Q: Which residue stands out at this site?

A: A glutamate on a strand of the target, a C-type lysozyme inhibitor domain-containing protein from Alphaproteobacteria. It meets both backbone and side-chain atoms in CDR2 of the starting nanobody.

Q: Here is the target: MSGFAAVALMLGLGLPAAANAEGARIVFDCTGADGTITRFVVAPVETDATGKGPIRVIFSGKTYDGVAASNRGPFQFGTEAEHFALLIEGEADGGGLKAQLHHATATASTLTPFTCETDI

And here is the starting nanobody: EVQLVESGGGLVQAGGSLGLSCSASGLIFSSSSFGWYRQAPGKQREFVARIGRRGSTVYADTVKGRFTISRDNAKNTVYLQMNSLKPEDTAVYYCSSRDRGGDSYWGQGTLVTVSS

The predicted pose of the binder on its target:
């Protein structure tokens, strides 16, 4: 048997189960200087126990491929033409996180500061 | 069904102080972040302050050092203490909440008038 039954069982289960676990995603709600709240959803694809490895990031209504250096970032994501890095720089009062978003294209590079909250 | 009710607005002299309250119901308060925004006549709504679920704060530059946002999870209430008030602080002040799912809710607003 060509392994058709084994492939069908894997597809029928919809697993790997770890990808559907409640604690798999990291959600950052980040407040900018103008009070705008930006959400980053970091979904592990194949990360180790420290959170290092391939991720997907949902940001501004798009899903990007990316890589995490750890559960606390940096989280790098984007396309060949448009790169983002969410950098966790330290802690703020009340358990918030100081962060910056680096946004780079062929013609521009910006850093946007945030104060972020997460559920981890 | 979420309700945010602002109170504490009124008329105050320049240099004075005023405390606003925002009473929240129909939400999980400890899992929500809150903010104050204001809108003066003929102007766009602007950010004043936000407080996170665990108490982190962000202030607009125009109010830093004069305004303090706080929250009391036991009372389901968010506060804005406004000191050293100026005529340009005159506005309708709105309380806003954001839940863990990212949905936002708004109160009806409370009017603050600062006379010179």
């Amino acid at each position: 048997m060509s392994g058709f039954a084994a492939v069908a069982l894997m597809l029928g289960l919809g697993l790997p189960a770890a990808a559907n676990a409640e604690g798999a995603r990291i959600v950052f709600d980040c407040t900018g200087a103008d009070g705008t709240i930006t959400r980053f959803v970091v979904a592990p694809v194949e990360t180790d126990a420290t959170g290092k490895g391939p991720i997907r990031v949902i940001f501004s209504g798009k899903t990007y491929d990316g890589v995490a250096a750890s559960n606390r970032g940096p989280f790098q994501f984007g396309t060949e033409a448009e790169h983002f890095a969410l950098l966790i720089e330290g802690e703020a009062d009340g358990g918030g996180l100081k962060a910056q978003l680096h946004h780079a294209t062929a013609t521009a590079s910006t850093l946007t500061p945030f104060t972020c909250e997460t559920d981890i | 069904e979420v309700q945010l009710v602002e109170s504490g607005g009124g008329l105050v002299q320049a240099g004075g102080s005023l405390g606003l309250s925002c009473s929240a119901s129909g939400l999980i308060f400890s899992s929500s972040s809150f903010g104050w925004y204001r809108q003066a006549p003929g102007k766009q709504r602007e950010f004043v302050a936000r407080i996170g679920r665990r108490g982190s704060t962000v202030y607009a530059d125009t109010v830093k050092g004069r305004f303090t946002i706080s929250r009391d999870n036991a009372k389901n209430t968010v506060y804005l203490q406004m000191n050293s008030l100026k005529p340009e602080d005159t506005a309708v002040y709105y309380c806003s909440s954001r839940d863990r799912g990212g949905d936002s809710y708004w109160g009806q607003g409370t009017l603050v008038t600062v006379s010179s």

How do they fit together?

A: Structures and outcomes alike come from a model, with nothing measured in a lab. Numbering runs sequentially along each chain, without an antibody scheme. The glutamate is target Glu117. It hydrogen-bonds to the backbone of binder Arg53 and Arg54, and Arg53 forms salt bridges with it and target Asp29. Binder Arg50 and Arg98 rest against target Ile37, while CDR3 passes target Arg39. Each mutant is made from the parent, the best design so far.

Q: What does Gly102Leu do in the binder's CDR3?

A: It is predicted to be very harmful. Gly102 only grazes target Arg39, and with leucine the model finds no convincing placement for the nanobody. The larger side chain may not fit this version of the loop.

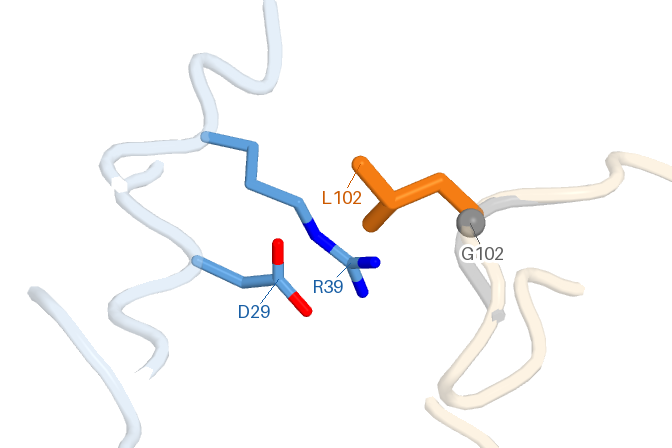
Gly102Leu is overlaid on the parent's pose, with the old residue gray, the new one orange, and target Asp29 and Arg39 blue. In every panel, a dashed line is a polar contact in that particular model; the text goes by what most predictions agree on, which may be fewer bonds.

Q: What about Arg50Lys and Gly52Ala in CDR2, with Arg100Ser in CDR3?

A: The predicted effect is strongly negative. In the parent, Arg50 lies against target Ile37, Gly52 brushes target Glu117, and the Arg100 backbone bonds to target Arg39. The mutant has no reliable structure, and no single swap can be blamed.

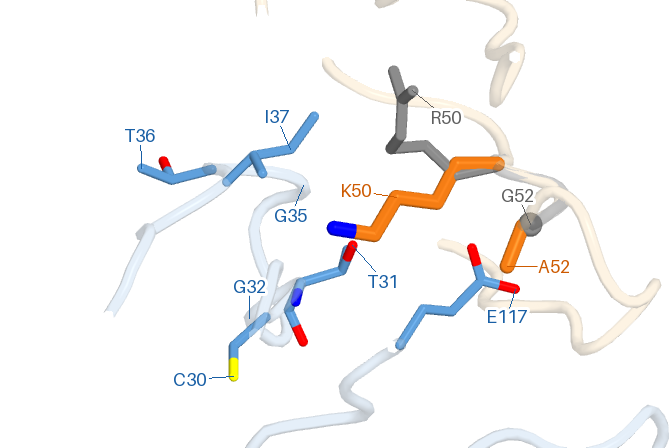
Arg50Lys and Gly52Ala are overlaid on the parent's pose near target Thr31, Ile37 and Glu117.

Q: And Arg53Gly with Arg54His, both in CDR2?

A: The pair is predicted to be harmless, but is not kept. The salt bridges of Arg53 go, as does the one from binder Arg98 to target Asp29. Both swapped positions retain their backbone bonds to target Glu117, and binder Gly55 and Ser56 add their own, which may compensate.

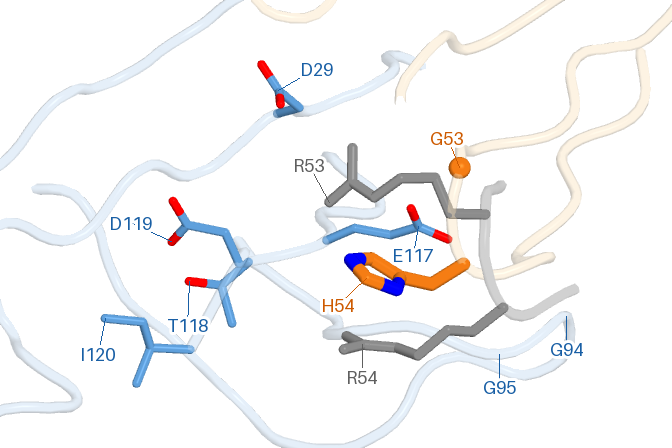
Arg53Gly and Arg54His appear with target Asp29, Glu117 and Thr118.

Q: How does Arg54Lys fare alone?

A: It is predicted to be helpful, and this mutant becomes the parent. Lysine preserves the hydrogen bonds to target Glu117 and the backbone of target Thr118, and also lies against Glu117. Binder Gly55 and Ser56 gain backbone bonds to that glutamate, while Arg98 leaves both its salt bridge with target Asp29 and the like charge of target Arg39. The slimmer cation may let CDR2 settle more closely.

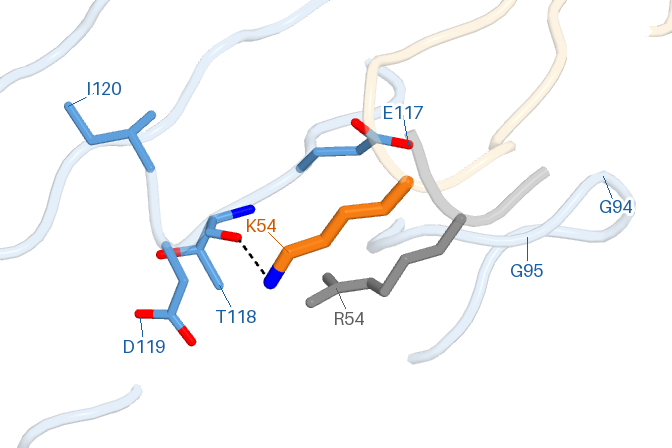
Arg54Lys is shown beside target Glu117, Thr118 and Asp119.

Q: With Lys54 in place, what do Arg50Lys and Gly55Ser do in CDR2?

A: This mutant is far less likely to bind, by the model, and cannot be placed reliably. Arg50 had covered target Thr31 and Ile37, and the Gly55 backbone had bonded to target Glu117. Both mutants with Lys50 fare badly, suggesting that arginine's broad, flat tip matters, though neither isolates the swap.

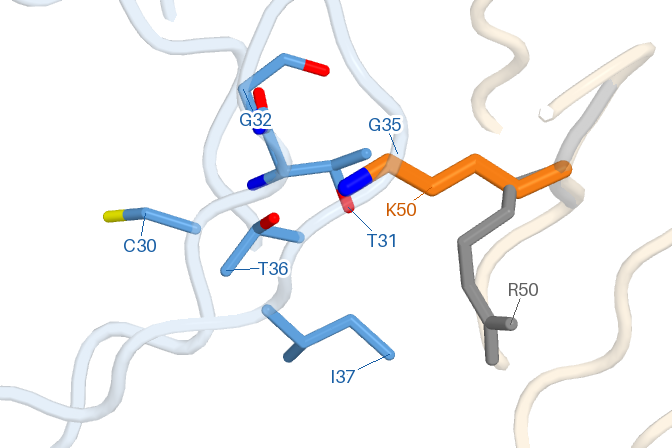
Arg50Lys is overlaid on the parent's pose near target Thr31, Gly35 and Ile37.

Q: What does Gly102Leu do on this parent?

A: It is again predicted to be severely damaging. Gly102 has no lasting target contact here, yet leucine leaves the whole complex uncertain. Lost contacts cannot explain that, so the cause may be the shape of CDR3.

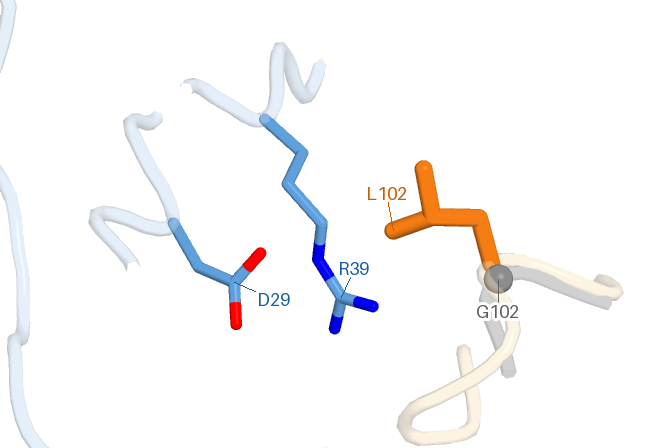
Gly102Leu is superimposed on the parent's pose beside target Asp29 and Arg39.

Q: How about Ser33Asp in CDR1 with Arg53Ser in CDR2?

A: The predicted effect is negative. Ser33 had no stable contact, whereas aspartate puts a negative charge near target Asp29 and Glu117. Ser53 keeps the backbone bond to Glu117 but loses the salt bridge to Asp29. Added repulsion and lost attraction could both contribute.

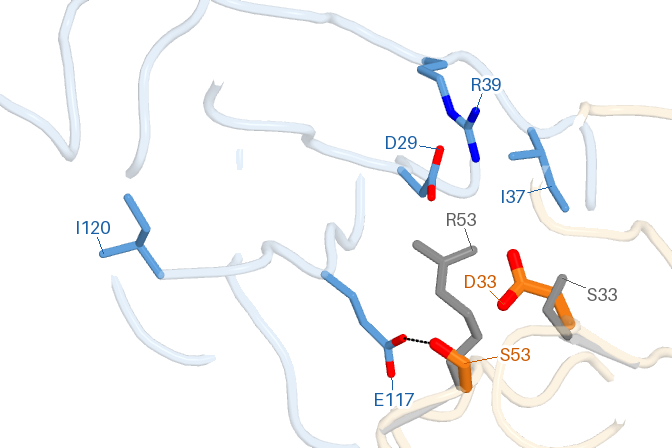
Ser33Asp and Arg53Ser appear with target Asp29, Arg39 and Glu117.

Q: What happens with Thr57Asp, further along CDR2?

A: It is predicted to be very harmful. Either residue makes the same backbone-to-backbone hydrogen bond with target Gly94, so the contacts do not explain the result. Aspartate favors strands less than threonine does, which might matter here.

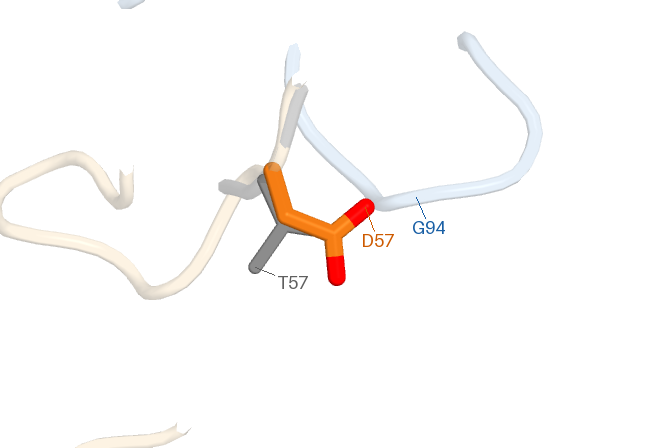
Thr57Asp is shown next to target Gly94.

Q: And Lys54Arg in CDR2 together with Arg98Phe in CDR3?

A: They are predicted to be tolerated, with no gain, so the parent stays. Arg54 still holds target Glu117 and now reaches target Asp119. Phe98 gives up a hydrogen bond to the backbone of target Ile37 but spreads over target Asp29, Ile37 and Arg39. That packing might offset the loss of lysine.

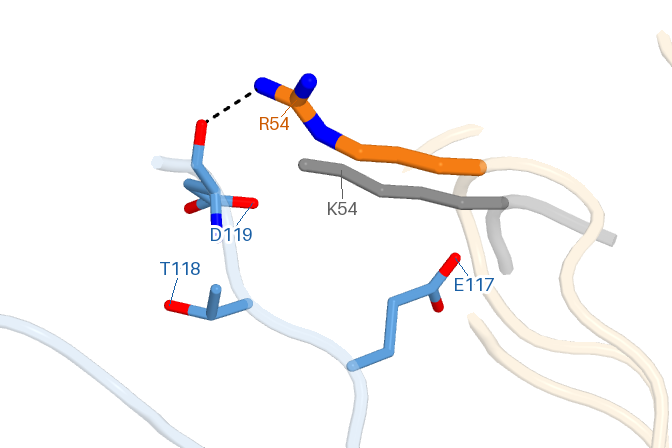
Lys54Arg appears with target Glu117, Thr118 and Asp119.

Q: What if Arg98Phe comes with Lys54Ser instead?

A: The predicted effect is neutral, and neither swap is kept. Phe98 packs as before. Serine hydrogen-bonds to target Glu117, but the link to target Thr118 disappears, as do the backbone bonds from binder Gly55 and Ser56 to Glu117. Gains and losses may cancel.

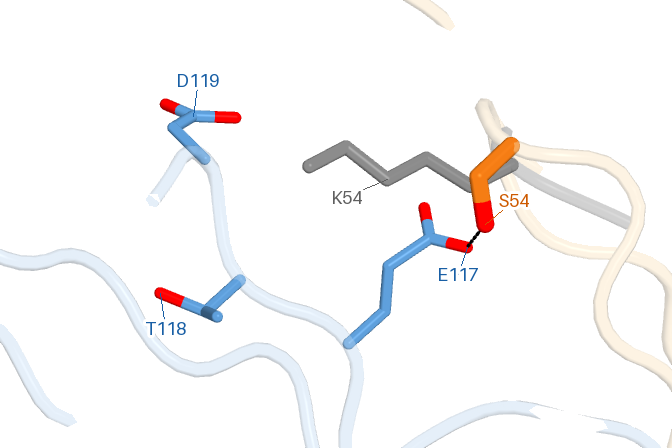
Lys54Ser is drawn beside target Glu117, Thr118 and Asp119.

Q: What comes of Arg98Ile and Ser104Glu, both in CDR3?

A: The pair is predicted to be advantageous, and both swaps enter the parent. Ile98 loses arginine's hydrogen bond but stays against target Ile37, a natural match of nonpolar side chains. Position 104 has no persistent contact before or after. Isoleucine offers the more obvious explanation, but the credit cannot be divided.

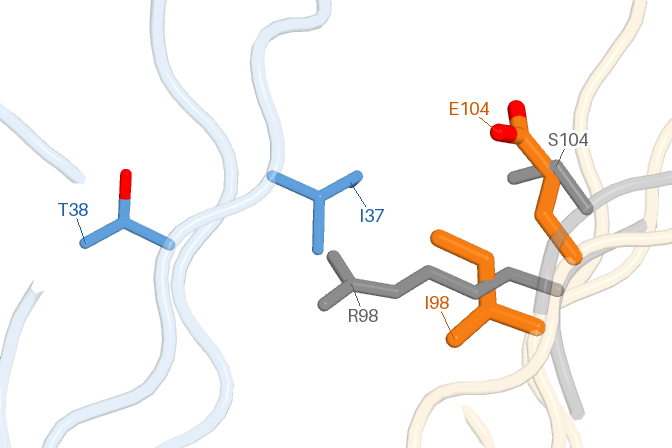
Arg98Ile and Ser104Glu appear with target Ile37 and Thr38.

Q: How do Tyr59Glu in CDR2 and Gly102Asn in CDR3 compare with that parent?

A: They are predicted to be harmless, and are not carried forward. Neither residue at 59 engages the target, and Asn102 only skims target Arg39, as glycine does.

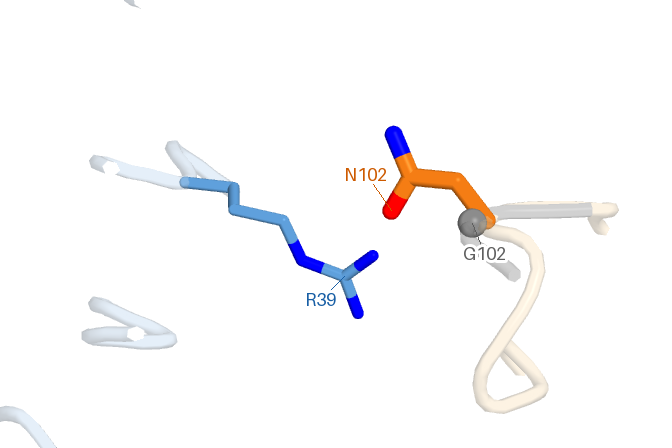
Gly102Asn is shown near target Arg39.

Q: And Gly52Asn in CDR2 with Ile98Tyr in CDR3?

A: The predicted effect is strongly negative. The parent has Gly52 just touching target Glu117 and Ile98 against target Ile37, while the mutant has no dependable pose. Both swaps add bulk, but phenylalanine was accepted at 98 earlier, so size there is a doubtful explanation.

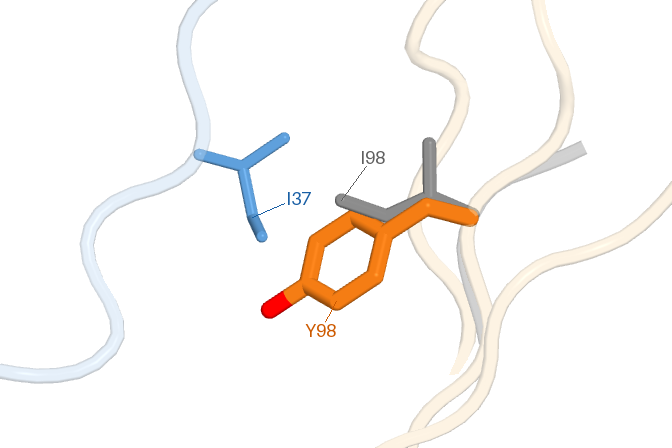
Ile98Tyr is overlaid on the parent's pose beside target Ile37.

Q: What does reversing a CDR2 charge with Arg53Asp do?

A: It makes the nanobody much less likely to bind, by the model. Arg53 forms salt bridges with target Asp29 and Asp119 in this parent. Aspartate loses them and sits near the like charge of target Glu117, although the backbone bond survives and binder Lys54 picks up Asp119. Since an earlier mutant tolerated glycine here, repulsion may matter more than the missing arginine.

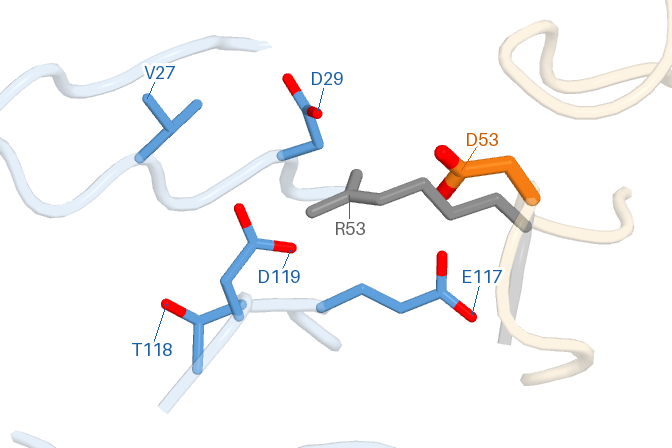
Arg53Asp appears among target Asp29, Glu117 and Asp119.

Q: What about Gly101Gln in CDR3?

A: It is predicted to be tolerated, leaving the parent as it is. Glycine makes only glancing contact with target Arg39, and glutamine finds no lasting partner, so little seems to be at stake.

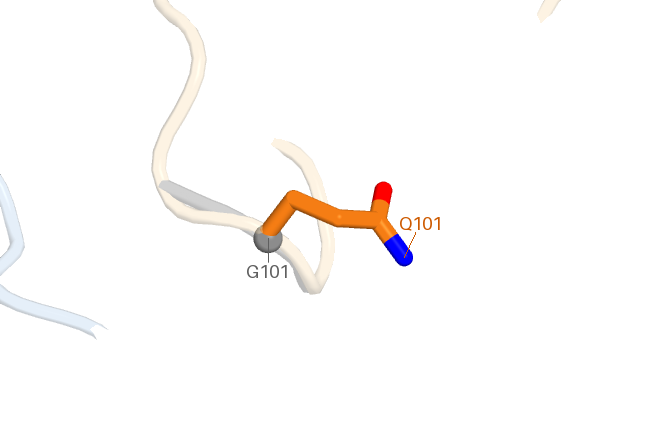
Gly101Gln is shown with the parent laid onto the mutant's pose and no target residue near enough to draw.

Q: And Lys54Gly in CDR2?

A: That swap is predicted to be harmful. The backbone still bonds to target Glu117, but the packing against it and the hydrogen bond to target Thr118 are gone. Binder Arg53 also ends up near the positive target Arg39. The lysine side chain evidently adds something beyond what the backbone provides.

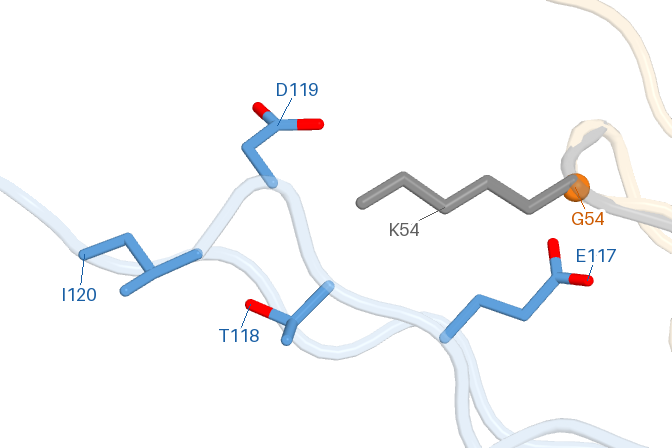
Lys54Gly is drawn with target Glu117, Thr118 and Asp119.

Q: How does Gly52Met in CDR2 fare with Arg100Asn in CDR3?

A: The mutant is about as likely to bind as the parent, by the model, and is not kept. Methionine lies against target Thr115 and Glu117, so position 52 can hold a large side chain. Asn100 retains the backbone bond to target Arg39 but loses a salt bridge to target Asp119, perhaps an even trade.

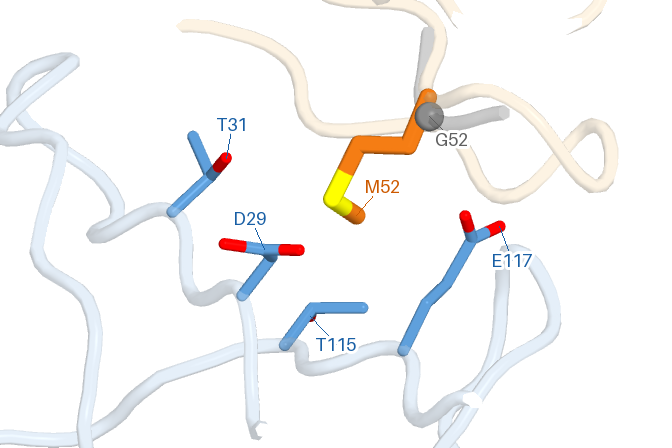
Gly52Met appears with target Thr31, Thr115 and Glu117.

Q: What about Tyr59Val in CDR2, with Arg100Ser and Gly102Leu in CDR3?

A: The predicted effect is positive, and all three swaps join the parent. Leu102 now rests against target Arg39, whose long side chain offers some nonpolar surface. Ser100 keeps the backbone bond to Arg39 while giving up the salt bridge to target Asp119. Val59 makes no regular contact, and binder Arg50 gains a bond to the backbone of target Gly35.

Leu102 alone was very damaging in earlier parents, so context matters. Replacing the arginines at 98 and 100 may make room for it, though no mutant isolates that.

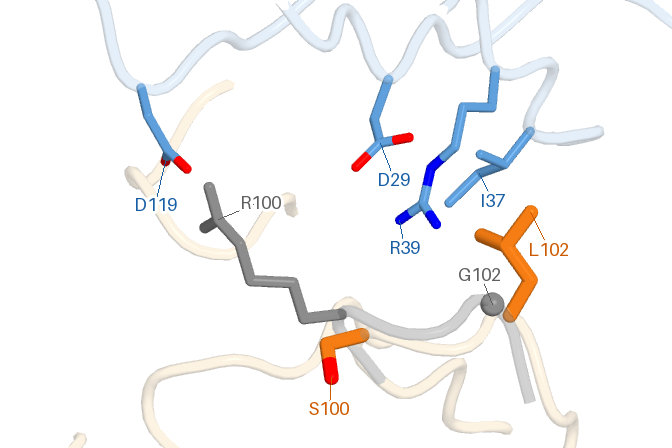
Arg100Ser and Gly102Leu are shown with target Ile37, Arg39 and Asp119.

Q: And Val59Tyr with Ser100Leu?

A: They are predicted to be harmless, and the parent stands. Tyr59 has no lasting contact, and Leu100 makes the same backbone bond to target Arg39. This suggests that neither Val59 nor Ser100 is specifically required.

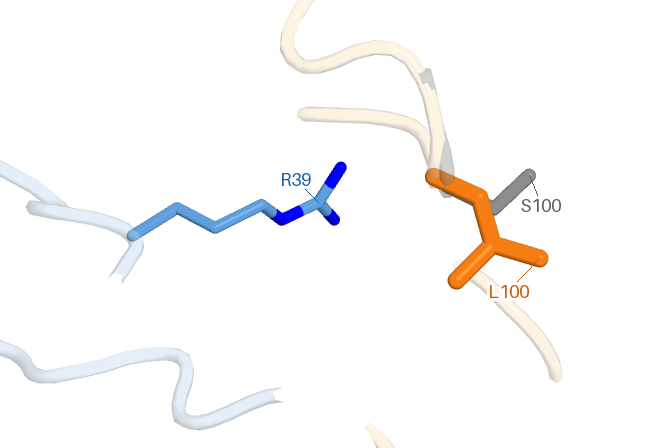
Ser100Leu is drawn beside target Arg39.

Q: Which design comes out best overall?

A: The one carrying Arg54Lys, Tyr59Val, Arg98Ile, Arg100Ser, Gly102Leu and Ser104Glu. It is far more likely to bind than the starting nanobody, by the model, and its interface is predicted with confidence. Its sequence is: EVQLVESGGGLVQAGGSLGLSCSASGLIFSSSSFGWYRQAPGKQREFVARIGRKGSTVVADTVKGRFTISRDNAKNTVYLQMNSLKPEDTAVYYCSSIDSGLDEYWGQGTLVTVSS

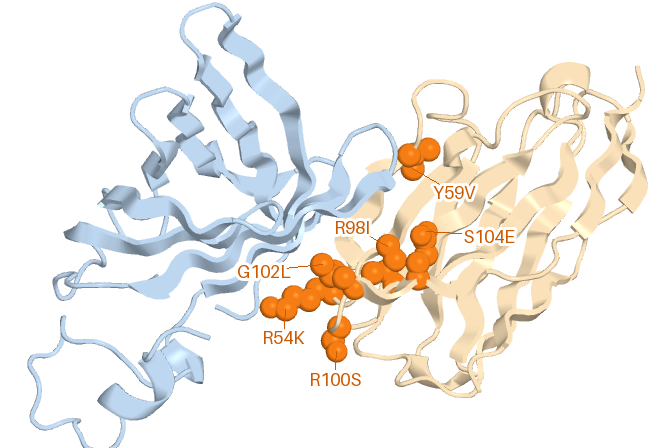
The whole final complex shows the target in pale blue and the binder in pale orange, with side chains that differ from the start as orange spheres.

Q: So what does this target want from a binder?

A: The predictions favor a CDR2 whose backbone, from positions 53 to 56, wraps around target Glu117. Arginine at 53 suits the nearby target Asp29 and Asp119, and lysine at 54 does better than arginine or glycine. They also favor keeping Thr57 beside target Gly94, and probably Arg50 over target Thr31 and Ile37. Binder Phe47 and Val58 add packing, but no mutant varies them.

In CDR3, the favored arrangement is nonpolar Ile98 against target Ile37, with a backbone bond from position 100 to target Arg39 that several residue types can supply. Leu102 against Arg39 is favored only alongside the other swaps. Positions 59 and 101 appear permissive.

The predictions argue against aspartate at 53 or 57, and against Leu102 in the original CDR3. Asp33, Lys50 and the pairing of Asn52 with Tyr98 also deserve caution, although the evidence against them comes only from combined swaps.